# An antibody against a helix-turn-helix domain

A single phenylalanine stood out among the many polar residues of this site, with aromatic and leucine side chains from the antibody's heavy chain gathered around it. It belonged to an HTH cro/C1-type domain-containing protein from Bacillaceae. Every structure and every change in binding that follows came from computation, not measurement.

The target: MVDNKLKELRLRRGISISELARRSGLNRVTISNIENKRVIPTLESAFAISRELETQIEVIFFEIGVNHDLLNGKVVTNQ

The starting antibody Fv: VH: EVQLQQSGTVLARPGASVKMSCEASGYTLTNHFIHWVKQRPGQGLEWIGAILPGFGYISYIQKFKGKAKLTAVTSTTSVYMELSSLTNEDSAVYYCTLQSGPPEFTYWGQGTLVTVSA VL: EIVLTQSPVTLSVTPGDSVSLSCRASRDVEEYVHWFQQTSHESPRLLIKYANKLMSGIPSRFSGSGSGTDFTLSINSVETEDFGMYFCQQGYFSTVTFGGGTKLEIK

Predicted starting complex, target first:
Amino acid sequence: MVDNKLKELRLRRGISISELARRSGLNRVTISNIENKRVIPTLESAFAISRELETQIEVIFFEIGVNHDLLNGKVVTNQ
Amino acid sequence: EVQLQQSGTVLARPGASVKMSCEASGYTLTNHFIHWVKQRPGQGLEWIGAILPGFGYISYIQKFKGKAKLTAVTSTTSVYMELSSLTNEDSAVYYCTLQSGPPEFTYWGQGTLVTVSA
Amino acid sequence: EIVLTQSPVTLSVTPGDSVSLSCRASRDVEEYVHWFQQTSHESPRLLIKYANKLMSGIPSRFSGSGSGTDFTLSINSVETEDFGMYFCQQGYFSTVTFGGGTKLEIK
């Protein structure tokens, strides 16, 4: 299961959902669904968000219950 | 245990290009970032960029845009870096490293030495 | 733009001494700092990940601490095999940054 701290990081940067949507090229509903954990982002969406937040993609989006100490640093996204 | 094998030492002239490789032994790189790092003799480590082979996603630090080109083959066990318009400043060891967790570099290749001289 | 500043640049010690190496980030990187050891002519070796998590196979005389902007690598009772370069690296921002390094050398 992929979790995220998108809402926390977005708010820390002072960016509204609407503004992140404009900057990333995603619609507001998509960003709302991602940050409220209703959907797992596509890889394209995850990278767009990572770029606009200037934050490493795996800091924002991570797999629950996977120990990255065991070489499980796969990028996990919705196909 | 992942092992990364890099291509051998390169001697090049100014203005030439070089393409070097990084191959994972028995491991598929499709969903893993491979990063490239430059180290000039007696100097620190300088990040160049990263590639996510199966998805064609590539990023570079600004300094290396136009200087470095990252590619991967369809089989996804190897990634490549090409350096163009070589100068003496490009003489360095170039490492590839596999991102094994967010964002850590556990596995490193042995490095490719590039020497640029007239 | 994120800068990691390591100090001291060079640290000369006798085996058996205990030392601390500093890494300061110009921006908050939370716990996403890693420490590497590099001996001559070899690839960097990851010692500590996420500020304080010791990698498997690394001697317990190595430890790390810090979060945010100030990070420390400590070596309790330096051994002859420990001499070499030490680098910190941040993995929080979308660009990766390394510190300039601290050379640990025999006095």

Numbering runs sequentially along each chain. Antibody residues are marked heavy or light, and all others, including that phenylalanine, Phe47, are the target's. Each candidate was compared with the parent sequence, meaning the best design up to that point.

## Light CDR3 and its surroundings

The first candidate combined heavy N31R and F33W with light Y32Q and Y92M, and was expected to be a much weaker binder. It could not be placed reliably on the target. In the parent, heavy Phe33 had rested on Phe47, and both light tyrosines on Val59. Disturbing both hydrophobic patches may have been too much, though no single replacement could be blamed.

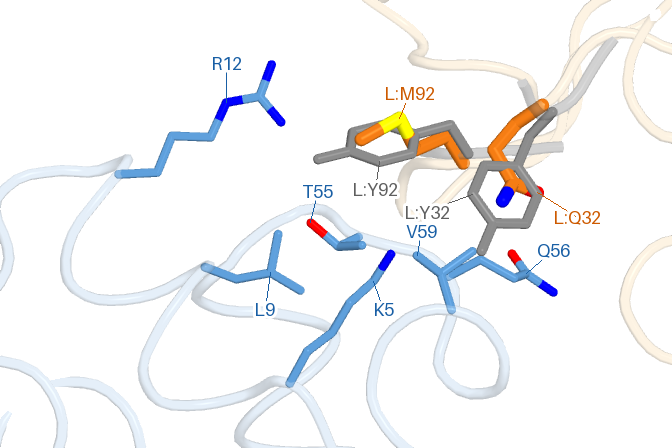
Light Y92M and Y32Q laid onto the earlier pose near Arg12, Gln56 and Val59, with old side chains gray, new ones orange and target residues blue. Throughout, dashed lines are the polar contacts of just the one model drawn; the description keeps to bonds found in a majority of the models.

Light S94T, in CDR3, was predicted to be beneficial. Like serine, threonine lay against Glu54 and made a backbone hydrogen bond to it, but it also reached Thr55 and added a backbone bond to Gln56. Light Tyr92 and Phe93 gained contacts with the same target loop, suggesting that the branched side chain helped seat CDR3. Threonine entered the parent sequence.

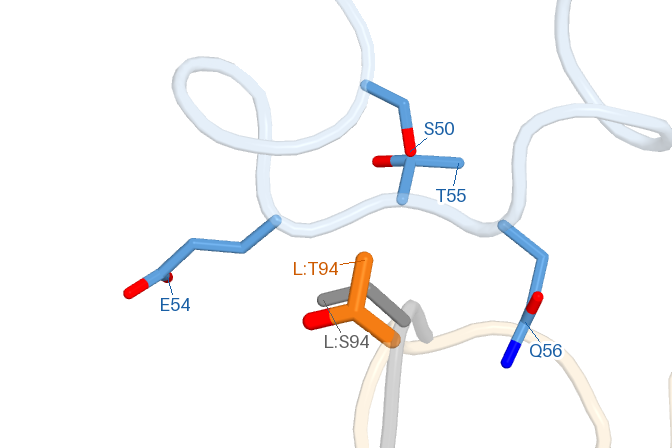
Light S94T beside Glu54, Thr55 and Gln56.

Heavy F33P and E104Y with light E30D and Y92F were together predicted to be neutral, and were not kept. Heavy Tyr104 replaced a negative charge near Asp69 with packing, and light Phe92 traded a hydrogen bond to Arg13 for contact with Leu9 and Arg12. However, proline gave up the heavy Phe33 contacts, including Phe47, and light Asp30 no longer reached Lys5. Gains and losses may have cancelled.

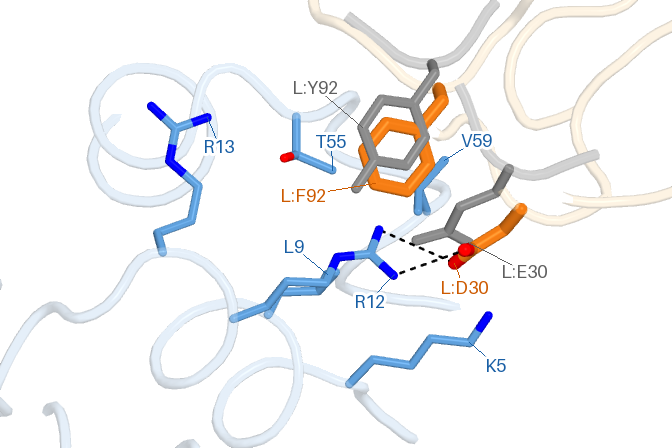
Light Y92F and E30D near Lys5, Leu9, Arg12 and Val59.

Pairing heavy Q99K with light Y92I gave a candidate expected to bind more weakly. The lysine, in heavy CDR3, turned a hydrogen bond with Glu58 into a salt bridge. But the isoleucine kept only the backbone bond to Gln56, losing Arg13, Thr55 and Val59, and the antibody shifted. An attractive charge pair did not rescue the combination.

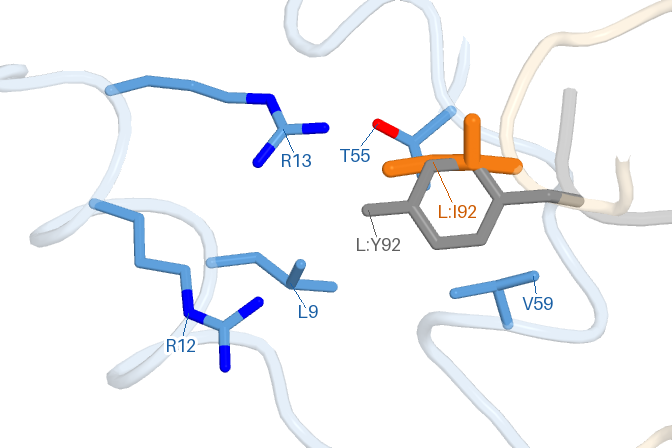
Light Y92I near Arg13, Thr55 and Val59.

Next came heavy Y57W with light K49E, G91E and Y92M, predicted to be strongly deleterious. The tryptophan still met Phe47, but reversing the charge of light framework Lys49 broke its salt bridge with Asp69, and light Glu91 sat close to Glu58. The methionine lost Arg13 and Thr55, and the pose moved. Adding acids opposite acids probably contributed.

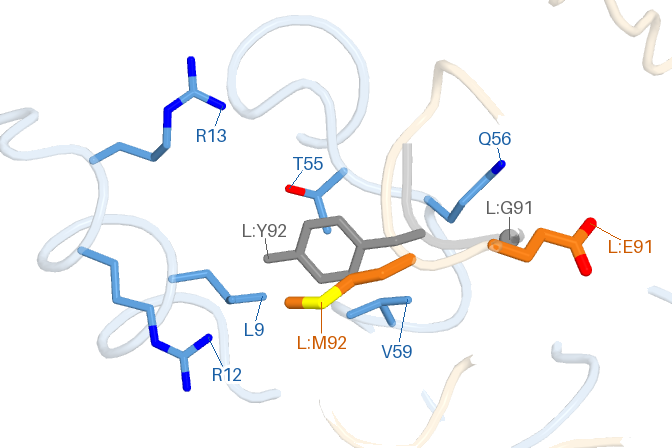
Light Y92M and G91E near Thr55, Gln56 and Val59.

A candidate with heavy H32F and light T94S was expected to be a weaker binder. Histidine in heavy CDR1 had leaned on Lys74, whereas phenylalanine found no lasting partner. The serine lost Thr55, consistent with the earlier preference for threonine, although either replacement could have mattered.

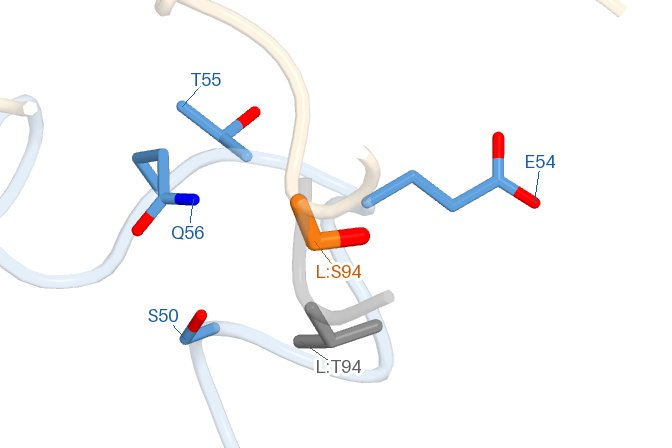
Light T94S beside Glu54, Thr55 and Gln56.

Light T94I alone was predicted to be neutral, so threonine stayed. Isoleucine preserved the backbone bonds to Glu54 and Gln56 without packing against Thr55. Neither that contact nor the hydroxyl therefore seemed essential. What threonine and isoleucine share, and serine lacks, is a branch at the beta carbon, which may favor an extended backbone.

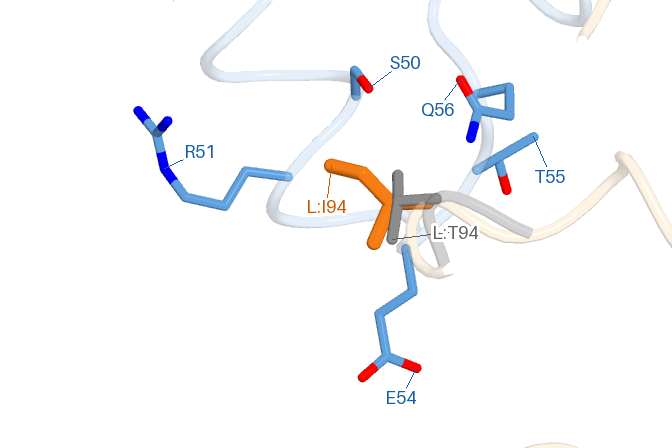
Light T94I beside Glu54, Thr55 and Gln56.

Light Y92D with F93I was predicted to be highly deleterious, and yielded no trustworthy complex. Both original residues had bonded to Gln56 through their backbones. Aspartate also put a charge where a ring had covered Thr55 and Val59, a plausible cost of the pair.

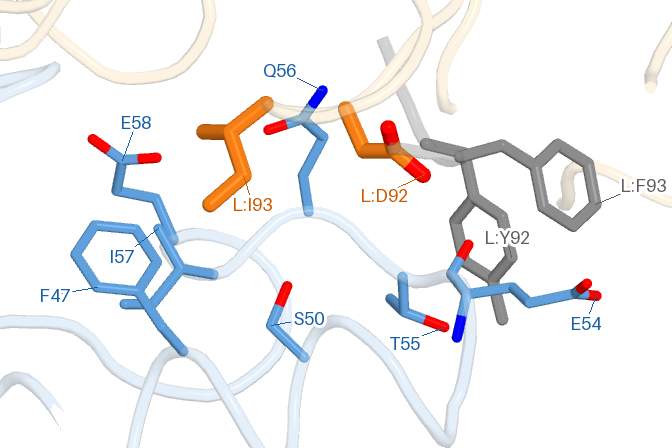
Light Y92D and F93I laid onto the earlier pose near Glu54, Thr55 and Gln56.

With heavy N31Q and P102H plus light Y92G and F93Q, the candidate was expected to be a far weaker binder. Its placement was too uncertain to read new contacts. Heavy Asn31 had touched Lys74 and Val75, and heavy Pro102 had touched Glu58. Glycine removed the light Tyr92 side chain entirely and may have loosened the loop.

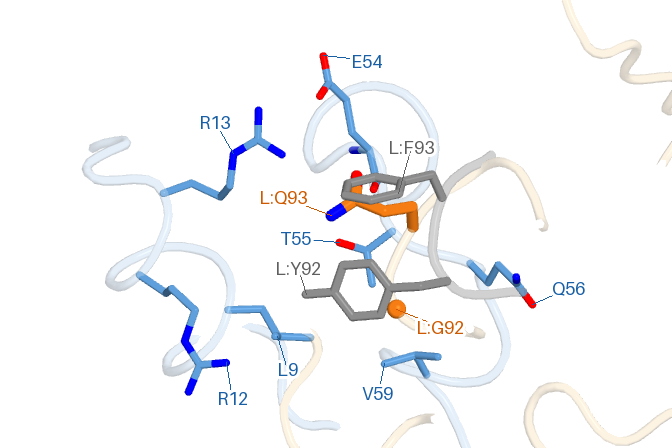
Light F93Q and Y92G near Thr55, Gln56 and Val59.

## The heavy chain around Phe47 and His68

Heavy L52F, S100V and E104Y with light Y92F produced a candidate expected to be a stronger binder, and all four were carried forward. In heavy CDR3, valine packed against His68 and Leu71 where serine had only grazed the target. Heavy Tyr104 removed the likely repulsion with Asp69 and hydrogen-bonded to the His68 backbone. Heavy Phe52 held Phe47, though not Leu43 or Val75, and heavy Phe55 gained Glu44 and Phe47. Light Phe92 lost Arg13 but added Leu9. Credit belonged to the group, which could also do without the heavy Asn31 contacts.

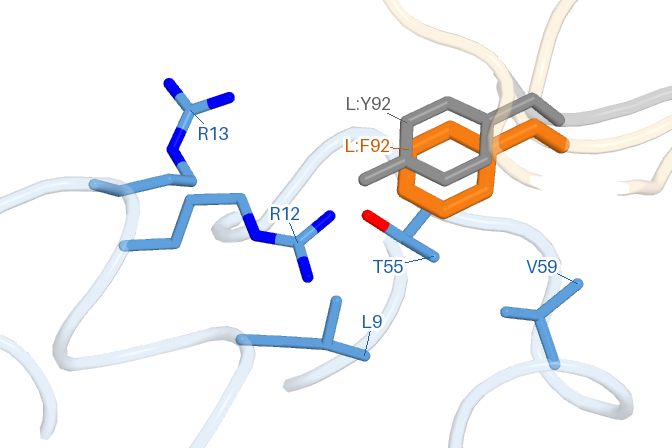
Light Y92F near Leu9, Arg13, Thr55 and Val59.

The combination of heavy Y27R, F52V, F55L and P103L was predicted to be strongly deleterious. Heavy position 27 had no stable partner before or after, and heavy Leu103 touched Gln56 as proline had. In CDR2, however, valine lost Phe47 and leucine retained only Leu43. Removing two rings from Phe47 was a likely cause, although heavy CDR3 also lost contacts with Glu58, Val59 and His68.

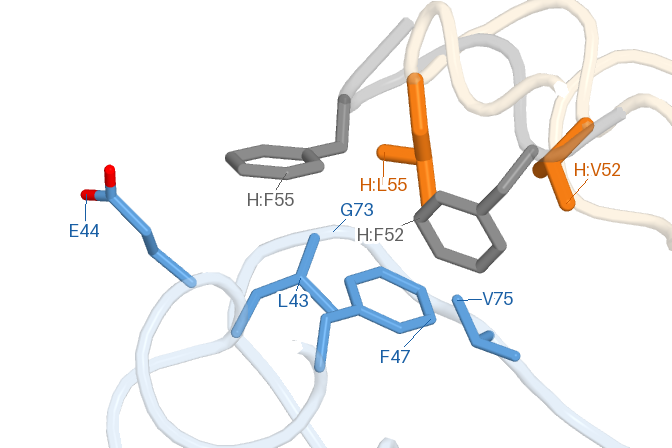
Heavy F55L and F52V near Leu43, Glu44 and Phe47.

Heavy F33H, in CDR1, was predicted to be neutral and was not adopted. Histidine stayed on Phe47 and exchanged packing against Ile57 for a hydrogen bond to Glu58. A polar ring apparently served as well at this border between hydrophobic and charged surface.

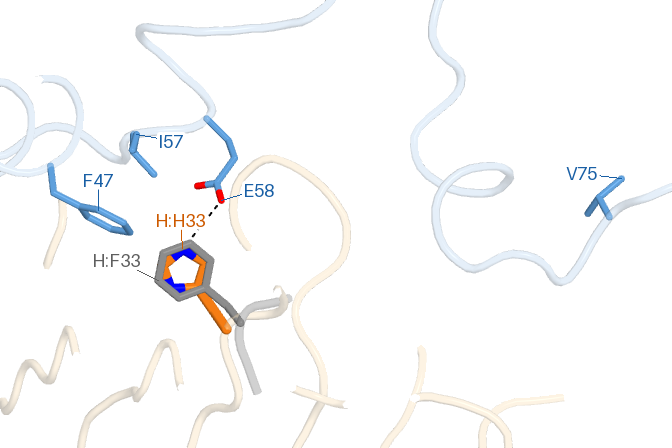
Heavy F33H near Phe47, Ile57 and Glu58.

## Heavy CDR3 and the edges of the site

Heavy P102H with light E30D was predicted to be beneficial, and became the parent sequence. Proline had lain against Glu58 and Val59, whereas histidine both packed against His68 and hydrogen-bonded to it. The shorter acid in light CDR1 kept the Arg12 salt bridge, lost Lys5 and remained near Glu8. The histidine offered the clearer explanation, but was never tested alone.

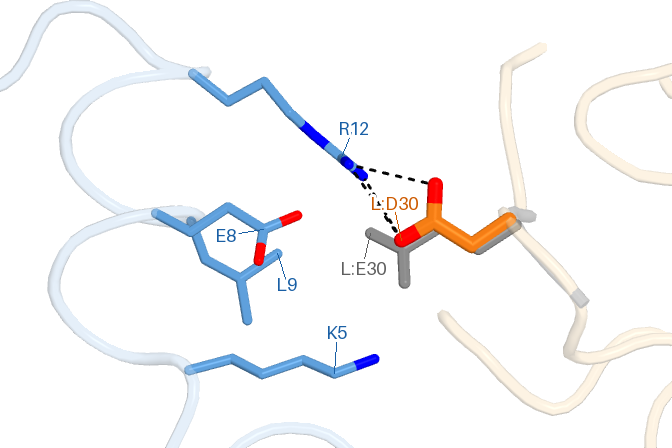
Light E30D near Lys5, Glu8 and Arg12.

A candidate carrying heavy F33L and H102P with light Y32F and T94S was expected to be a weaker binder. Leucine only brushed Phe47, and proline touched His68 without a hydrogen bond. Light Phe32 kept Val59 but lacked the hydroxyl that had bonded to Lys5, while serine again lost Thr55. Several small losses may have added up.

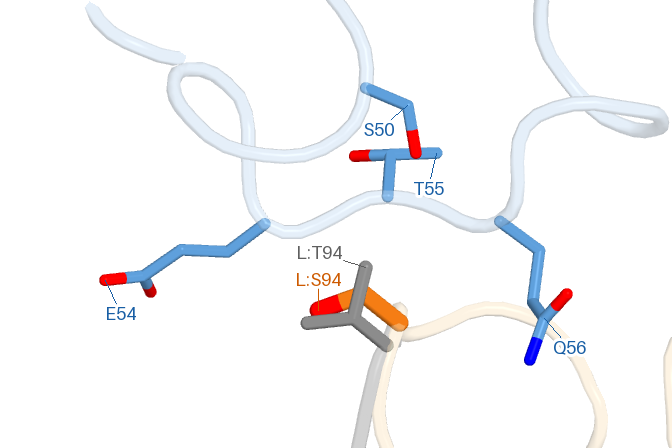
Light T94S beside Glu54, Thr55 and Gln56.

Heavy F55N was predicted to be neutral, leaving the parent unchanged. Asparagine still touched Phe47 but gave up Leu43 and Glu44, while heavy Phe33 regained Ile57. This ring thus seemed dispensable while its aromatic neighbors remained.

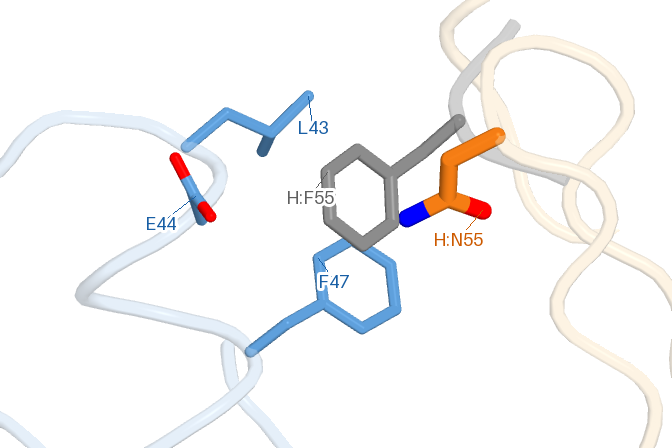
Heavy F55N near Leu43, Glu44 and Phe47.

## The whole interface

The best design carried heavy L52F, S100V, P102H and E104Y with light E30D, Y92F and S94T. It had a confidently modelled interface and was expected to be a much stronger binder than the starting antibody.

Its sequence: VH: EVQLQQSGTVLARPGASVKMSCEASGYTLTNHFIHWVKQRPGQGLEWIGAIFPGFGYISYIQKFKGKAKLTAVTSTTSVYMELSSLTNEDSAVYYCTLQVGHPYFTYWGQGTLVTVSA VL: EIVLTQSPVTLSVTPGDSVSLSCRASRDVDEYVHWFQQTSHESPRLLIKYANKLMSGIPSRFSGSGSGTDFTLSINSVETEDFGMYFCQQGFFTTVTFGGGTKLEIK

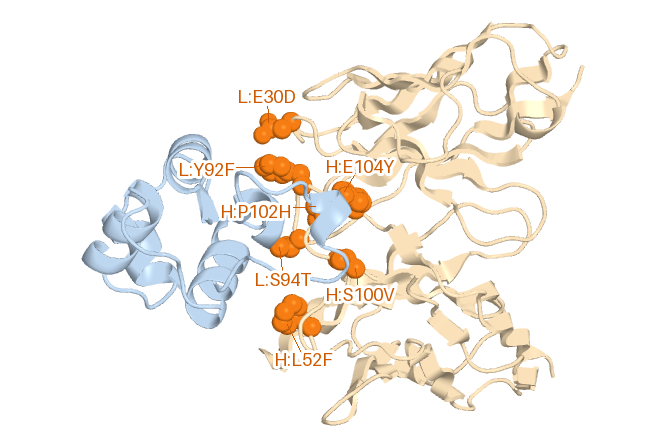
The final complex, with the target pale blue, the antibody pale orange and side chains that differ from the start as orange spheres.

The predictions favored light CDR3 lying backbone to backbone with the target loop from Glu54 to Gln56, with a beta-branched residue at light 94 and an aromatic ring at light 92 over Thr55 and Val59. Every candidate without that ring fared worse, though always alongside other replacements. Around Phe47 they favored rings at heavy 33, 52 and 57, with histidine acceptable at 33 and asparagine at 55.

Near His68 and Asp69, the favored set was valine, histidine and tyrosine at heavy 100, 102 and 104, with lysine at light 49. Elsewhere, an acid at light 30 paired with Arg12, light Tyr32 bonded to Lys5, and heavy Gln99 to Glu58. The predictions argued against acids facing Glu58 or Asp69, and against stripping several rings from the hydrophobic patches at once.